Designing a minibinder for a DUF1871 family protein from Sphingomonas

Target sequence: MIPKLEAIKHLFLHEWDPIGVVEFPEAADEYDSYALRVFTALHSGATEQDIADYLTWLELDHMGLSVSSGRSEAIACKVIEIHASVPSA

Starting binder: MLSEKEKKEILELMKDIIYTLLYILDEAPPEKNYKKAGEAVDLYQELKEEFKSGREDDKRVEEIFEKFQERAEELMEELEEEIEEAKQ

Modelled complex:
């Protein structure tokens, strides 16, 4: 169990959730690979903007959504807060 | 050509390897190479997308998986070396 990674996974499912899978328990791991990639990027020096750009790219390219409302930026801000406040071992 | 069952088993194996590597990185000595773990995650994501594409490109699947194995093995060897040095 890696607390920082688990926090990012929870954030993506419950607050980001751009295609609305949170109400379907069988899809609870839908965003896990994205959380893994963000986790490794944070520890490799990724900035808040890098995270926001990645989330926007996922929405456009992988999910076929249009960009709206600043969601990627808001979630990236929370990712940075998790990174600063939740220790790695 | 891989069955749907085999595709799921391969993806689950790759995921398990990534979590194991991340667990070791989280506990490792000060020098941590998360970039190589990120490359492994990229290859895992790439194979997931290849399987979803409906293409029957067995050679590409094999190439992605072989690269993933190489990255995972390289990282594990680096971590083992660092852990052994920390015991000194």
């Amino acid at each position: 169990m890696i607390p920082k990674l688990e926090a990012i996974k929870h954030l993506f499912l419950h607050e980001w959730d751009p295609i609305g899978v949170v109400e379907f328990p069988e899809a609870a791991d839908e965003y896990d690979s994205y959380a893994l990639r963000v986790f490794t990027a944070l520890h490799s020096g990724a900035t808040e903007q890098d995270i926001a750009d990645y989330l926007t790219w996922l929405e456009l390219d992988h999910m076929g959504l249009s960009v709206s409302s600043g969601r990627s930026e808001a979630i990236a801000c929370k990712v940075i807060e998790i990174h600063a406040s939740v220790p790695s071992a | 050509m891989l069955s749907e069952k085999e595709k799921k088993e391969i993806l689950e194996l790759m995921k398990d390897i990534i979590y194991t590597l991340l667990y070791i990185l989280d506990e490792a000595p000060p020098e941590k190479n998360y970039k190589k773990a990120g490359e492994a995650v990229d290859l895992y994501q790439e194979l997931k997308e290849e399987f979803k594409s409906g293409r029957e490109d067995d050679k590409r699947v094999e190439e992605i998986f072989e690269k993933f194995q190489e990255r995972a093995e390289e990282l594990m060897e680096e971590l083992e070396e660092e852990i052994e040095e920390a015991k000194q």

The structures and binding effects described here are inferred by computation, not observed in experiments.

1. Q: If Y19W/A37G/D42E/E49Q were made in the starting binder, our first reference, would predicted binding suffer? A: Yes, severely. In the reference, binder Y19 touches target L5 and L36 and hydrogen-bonds to K9. Binder D42 forms a salt bridge with target R37, while binder E49 meets target H62 and binder A37 grazes target T40. The variant has no reliable placement, so the loss cannot be traced to one replacement.

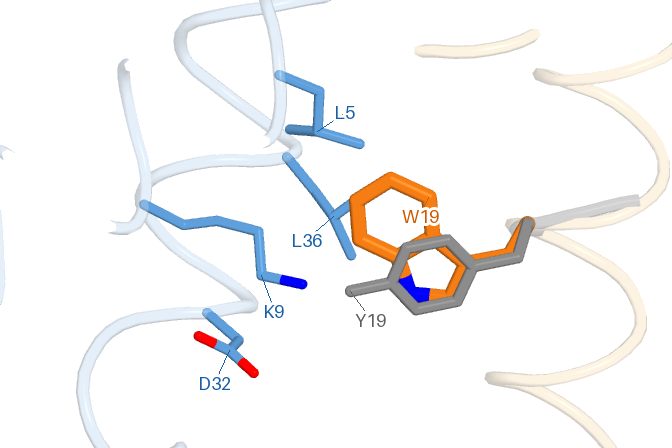
Y19W, overlaid on the reference pose near target L5, K9 and L36, with the old side chain gray, the new one orange and target residues blue. Only one of the repeated predictions is pictured each time, with dashes for its possible hydrogen bonds; the discussion ignores those that don't recur across predictions.

2. Q: Does V41I/Q45N/E49Y/K52H show enhanced predicted affinity over the reference? A: Yes, enhanced. On the binder's second helix, the larger I41 keeps contact with target L36 and R37. N45 trades glutamine's hydrogen bonds to target Y54 and the S33 backbone for a bond to S33 and packing against target Y34. Y49 still meets target H62, now with an aromatic ring, and position 52 stays uninvolved. Elsewhere, binder L22 shifts from target F39 to L36, and binder G38 gains a backbone hydrogen bond to target R37. The fit may be closer, though no single replacement can claim the credit. This becomes the reference.

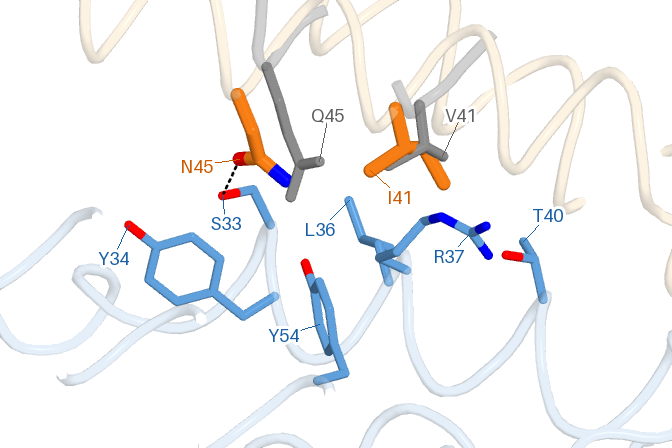
Q45N and V41I with target S33, Y34, L36, R37 and Y54.

3. Q: Weaker or stronger in the model: the binder with Y23F/N33H/Y34T/A37N? A: Much weaker. Binder Y34 lies against target F39, T40 and H43, but threonine reaches only T40. Binder positions 23 and 26 lose target I2, and the new H33 and N37 find no lasting partner. Losing the broad ring at 34 is a plausible cause.

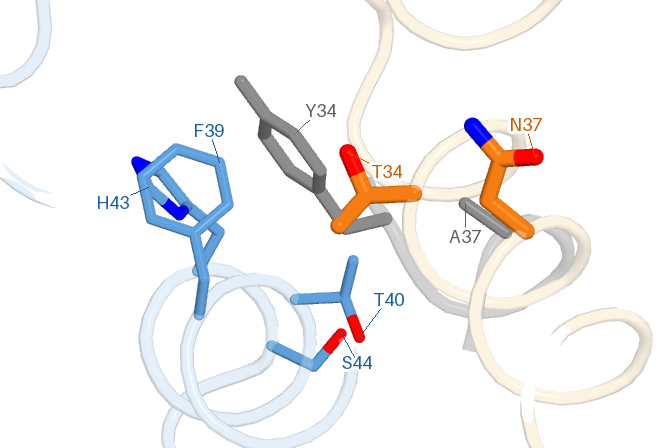
Y34T and A37N with target F39, T40, H43 and S44.

4. Q: Would Y19A/D26Q/A37F/Y49F hurt modelled binding? A: No, it would hold about steady. Binder A19 gives up target K9 and L36, while the new F37 reaches target L36 and T40, perhaps compensating. Binder Q26 keeps target I2 but loses S88, and binder F49 keeps target H62 without a hydroxyl. The reference stays.

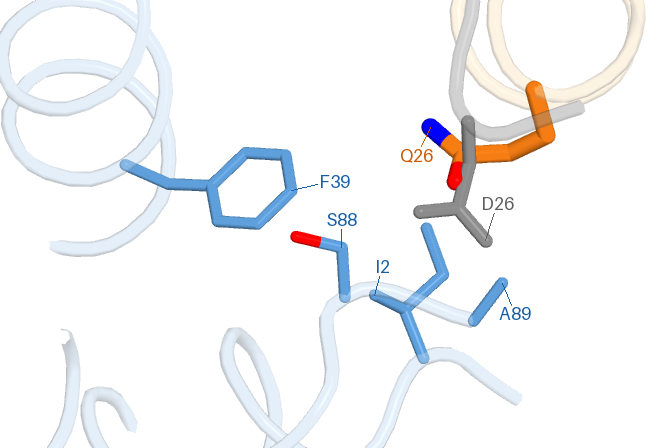
D26Q with target I2, F39, S88 and A89.

5. Q: Is predicted affinity enhanced by L22M/Y44L? A: No, diminished. On the binder's first helix, M22 contacts target F39 and T40 where leucine contacted L36. Binder L44 still touches target S33, and new hydrogen bonds appear elsewhere, so the contacts do not readily explain the decline.

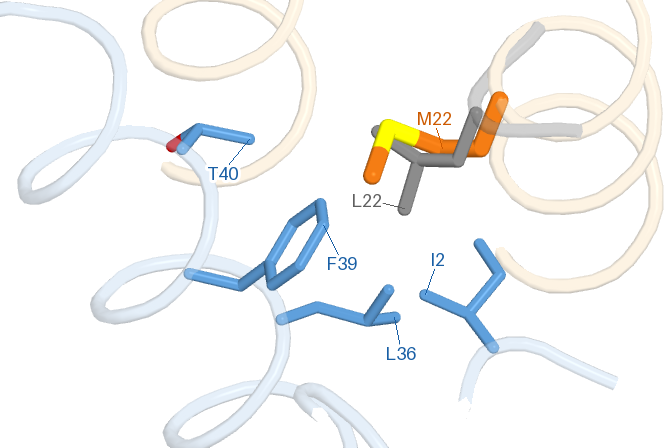
L22M with target I2, L36, F39 and T40.

6. Q: Weaker or stronger, by prediction: L22Y/N45R? A: Far weaker, with no dependable bound structure. In the reference, binder L22 rests on target L36, and binder N45 fits against target S33 and Y34. Both replacements are bulkier and may crowd these sites.

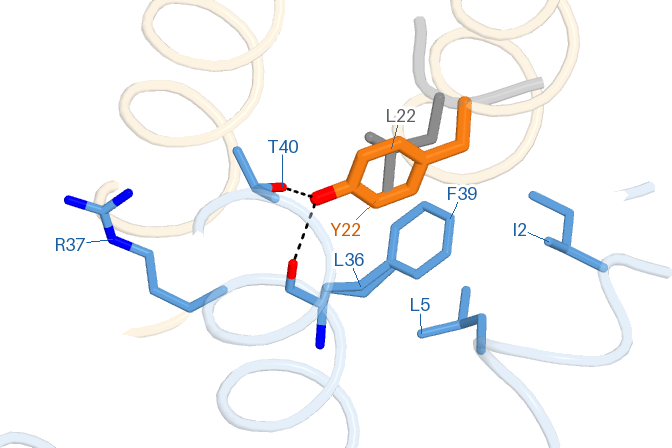
L22Y with target L36, F39, T40 and their neighbors.

7. Q: If L22G/G38A/I41V/D42H were made, would computed binding suffer? A: Yes, badly, and the model cannot settle on a pose. Binder G38, I41 and D42 all engage target R37 in the reference. Histidine removes the negative charge that pairs with that arginine, while G22 and V41 offer target L36 less nonpolar surface. Any of these could contribute.

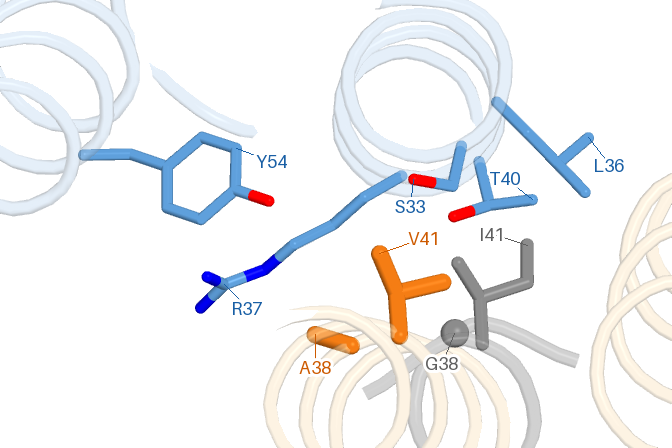
I41V and G38A with target S33, L36, R37 and T40.

8. Q: Does G38D/I41W improve predicted affinity? A: No, it falls sharply, leaving the placement uncertain. An aspartate might seem a good partner for target R37, but binder G38 approaches that residue through its backbone, possibly leaving little room for a side chain. Tryptophan at 41 may also overfill the space beside target L36.

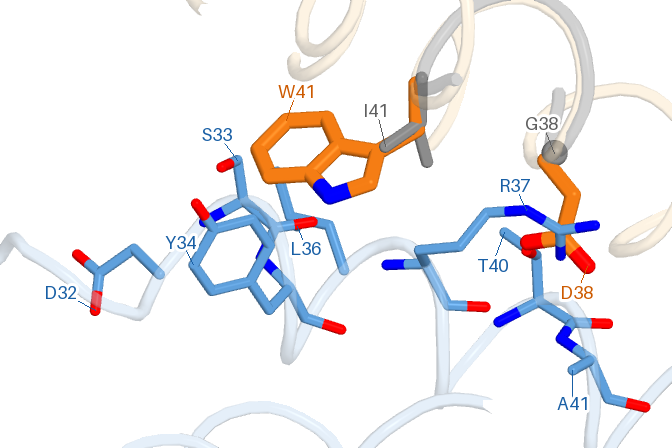
I41W and G38D, overlaid on the reference pose near target L36, R37, T40 and A41.

9. Q: Is the Y19F/K48R binder expected to be weaker or stronger? A: Weaker. Without its hydroxyl, binder F19 keeps target L36 but loses the hydrogen bond to K9. Binder R48 keeps lysine's bond to target S33 and adds bonds to target Y34 and the E30 backbone. These evidently do not rescue the pair. Losing K9 may matter, although round 4 tolerates that loss alongside other replacements.

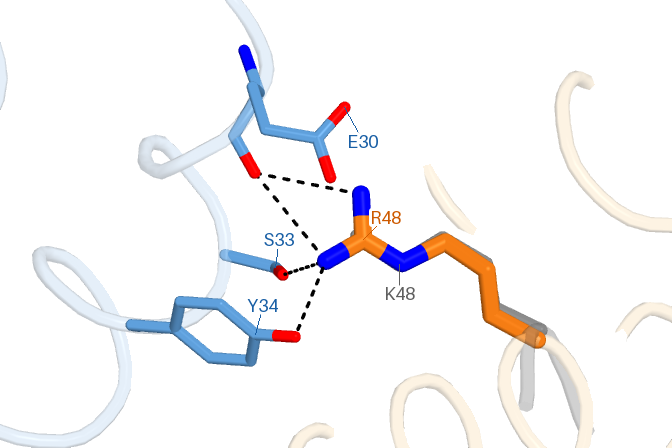
K48R with target E30, S33 and Y34.

10. Q: Would predicted binding suffer with D26V/Y34Q? A: Yes, greatly. Binder V26 keeps target I2 and loses S88. Binder Q34 keeps target H43 but loses F39 and T40. As in round 3, a smaller polar residue covers less of the patch that tyrosine spans, though the two replacements are not separated here.

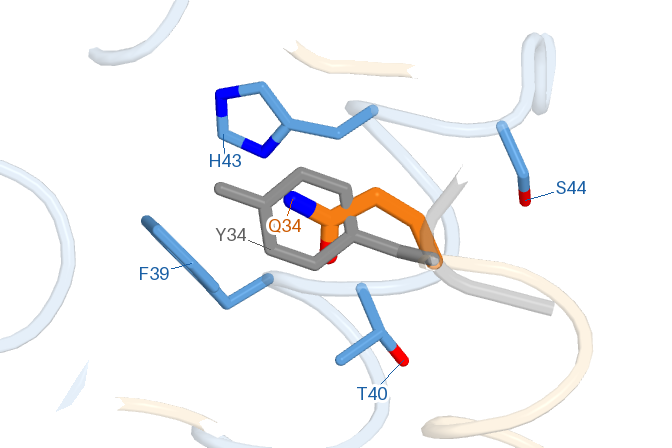
Y34Q with target F39, T40, H43 and S44.

11. Q: Does L22E/D26E/Y34M/N45R bind better than the reference in the model? A: No, far worse, and no trustworthy pose emerges. The variant puts a charge where binder L22 meets nonpolar target L36, lengthens the acid beside target I2, removes the ring at binder position 34 and enlarges the residue facing target S33. Their effects cannot be disentangled.

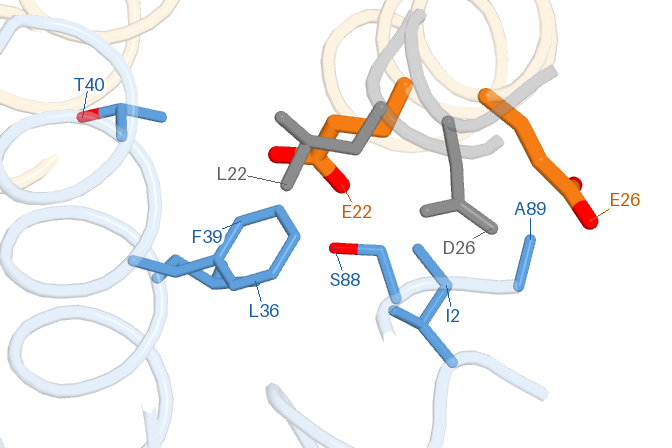
D26E and L22E, overlaid on the reference pose near target I2, L36, F39 and S88.

12. Q: Weaker or stronger, as computed: Y34Q/A37V? A: Much weaker. Binder Q34 touches target T40 and H43 but again misses F39, and binder D26 loses target I2. Binder V37 now sits against target T40 and binder L22 picks up target F39, yet neither appears to make up for the tyrosine.

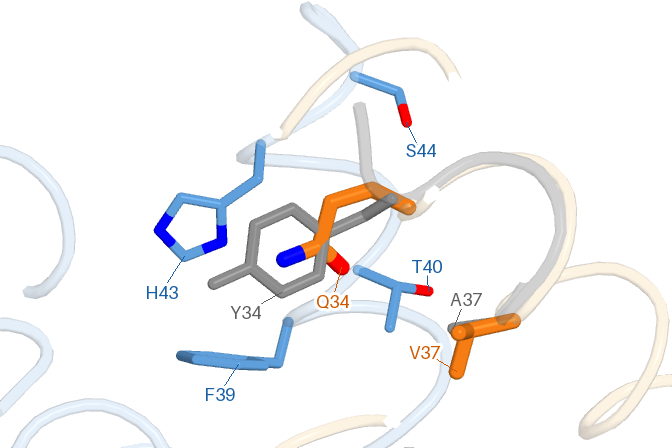
Y34Q and A37V with target F39, T40, H43 and S44.

13. Q: If D26V/Q69M were made, would predicted binding suffer? A: No, it would improve. Binder D26 touches target I2 and S88, whereas V26 touches I2 and F39, two nonpolar residues that should suit valine better than a charged group. Position 69, on the binder's third helix, makes no lasting contact before or after. Valine is thus the likelier contributor, though untested alone, which points to Y34Q as the trouble in round 10. This becomes the reference.

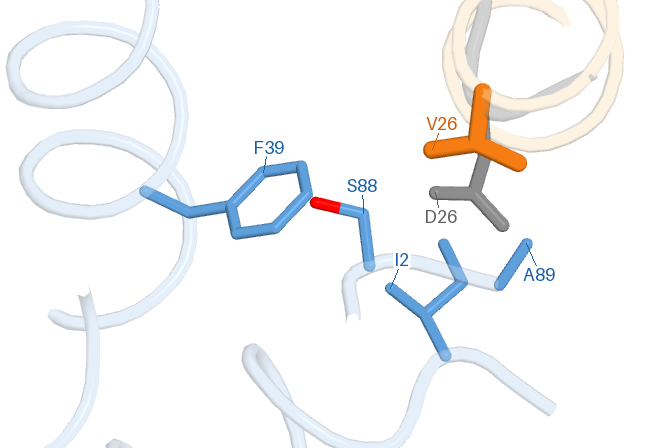
D26V with target I2, F39, S88 and A89.

14. Q: Does L25I/E31D/K36R/E46D raise predicted affinity? A: No, it is comparable. Binder positions 25 and 36 stay off the target, and position 31 only brushes target H43 and S44 with either acid. The shorter binder D46 loses glutamate's hydrogen bond to target H62, which suggests that bond is dispensable. The reference stays.

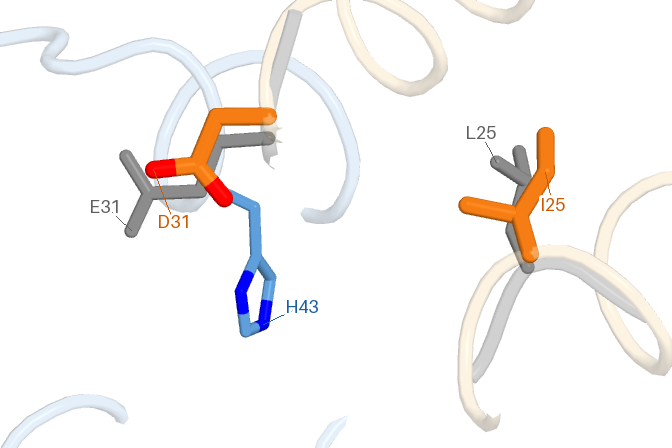
E31D and L25I with target H43.

15. Q: Weaker or stronger in prediction: M14L/N33Y? A: Weaker. Neither binder position holds a steady contact with the target, before or after, so contacts offer no explanation. An effect on the binder's own fold is possible.

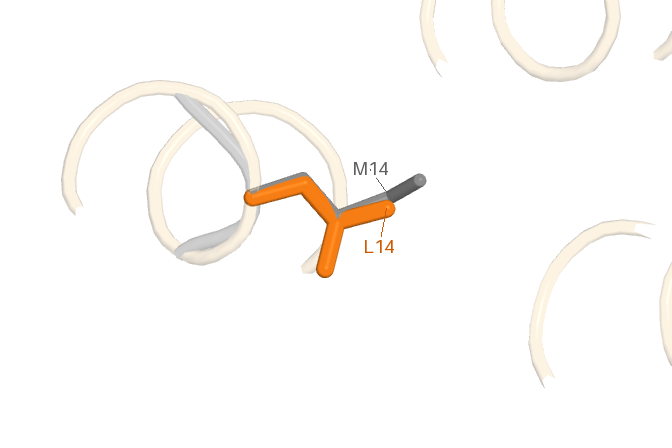
M14L, with no target residue near enough to draw.

16. Q: Would E12R/K32E harm modelled binding? A: Yes, it would. Both replacements reverse a charge at binder positions that have no stable target partner in either design. Longer-range electrostatics might be involved, but the contacts give no cause.

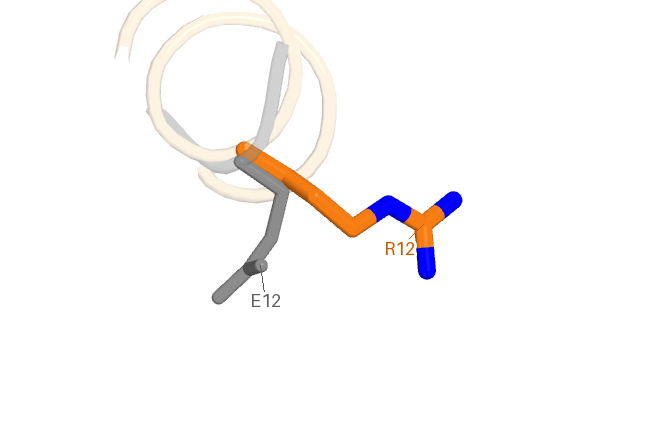
E12R, with no target residue near enough to draw.

17. Q: Is G38R/D42N/E46I/Y49V predicted to enhance affinity? A: No, it is greatly diminished, with no convincing pose. Binder R38 would put a large positive group beside target R37, just as N42 removes the acid that pairs with it. Binder I46 and V49 also take away the hydrogen-bonding group and the ring that meet target H62.

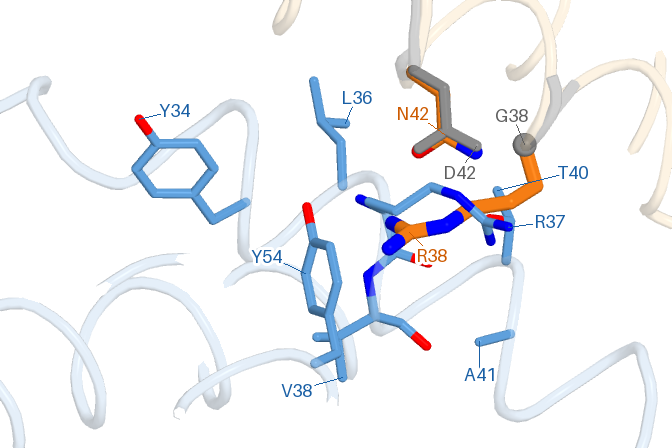
G38R and D42N, overlaid on the reference pose near target L36, R37, T40 and Y54.

The best design comes from round 13 and carries D26V/V41I/Q45N/E49Y/K52H/Q69M. It is predicted to bind far better than the starting binder, with a confidently modelled interface.

Final binder: MLSEKEKKEILELMKDIIYTLLYILVEAPPEKNYKKAGEAIDLYNELKYEFHSGREDDKRVEEIFEKFMERAEELMEELEEEIEEAKQ

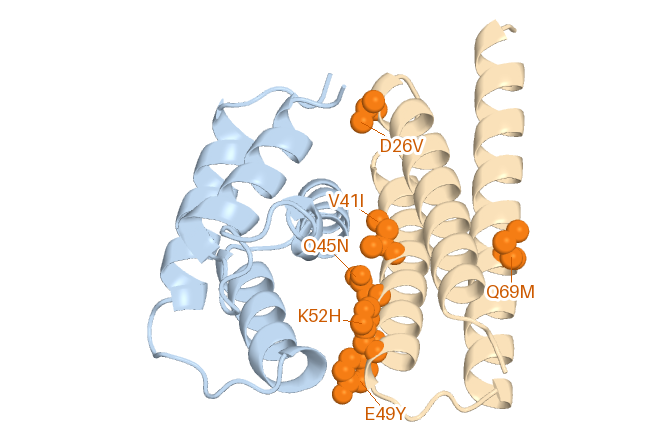
The final complex, with the target pale blue, the binder pale orange and side chains that differ from the start as orange spheres.

What does this target want? The predictions favor a broad aromatic residue at binder position 34, spanning target F39, T40 and H43, and a compact nonpolar one at 26, against target I2 and F39. Around target L36 and R37, they favor binder G38 for a close backbone approach, I41 for packing and D42 for the salt bridge. Binder N45 and K48 supply hydrogen bonds to target S33, and an aromatic residue at binder 49 suits target H62. On the first helix, binder I18 and Y19 cover target L36, Y19 also bonds to target K9, Y23 meets target I2, and K15 pairs with target D29.

The predictions disfavor replacing binder Y34, G38, D42 or L22, or putting arginine at 45, although each of these was tested only alongside other replacements. Extra contacts do not guarantee better predicted binding, and positions away from the interface cannot be assumed free to change.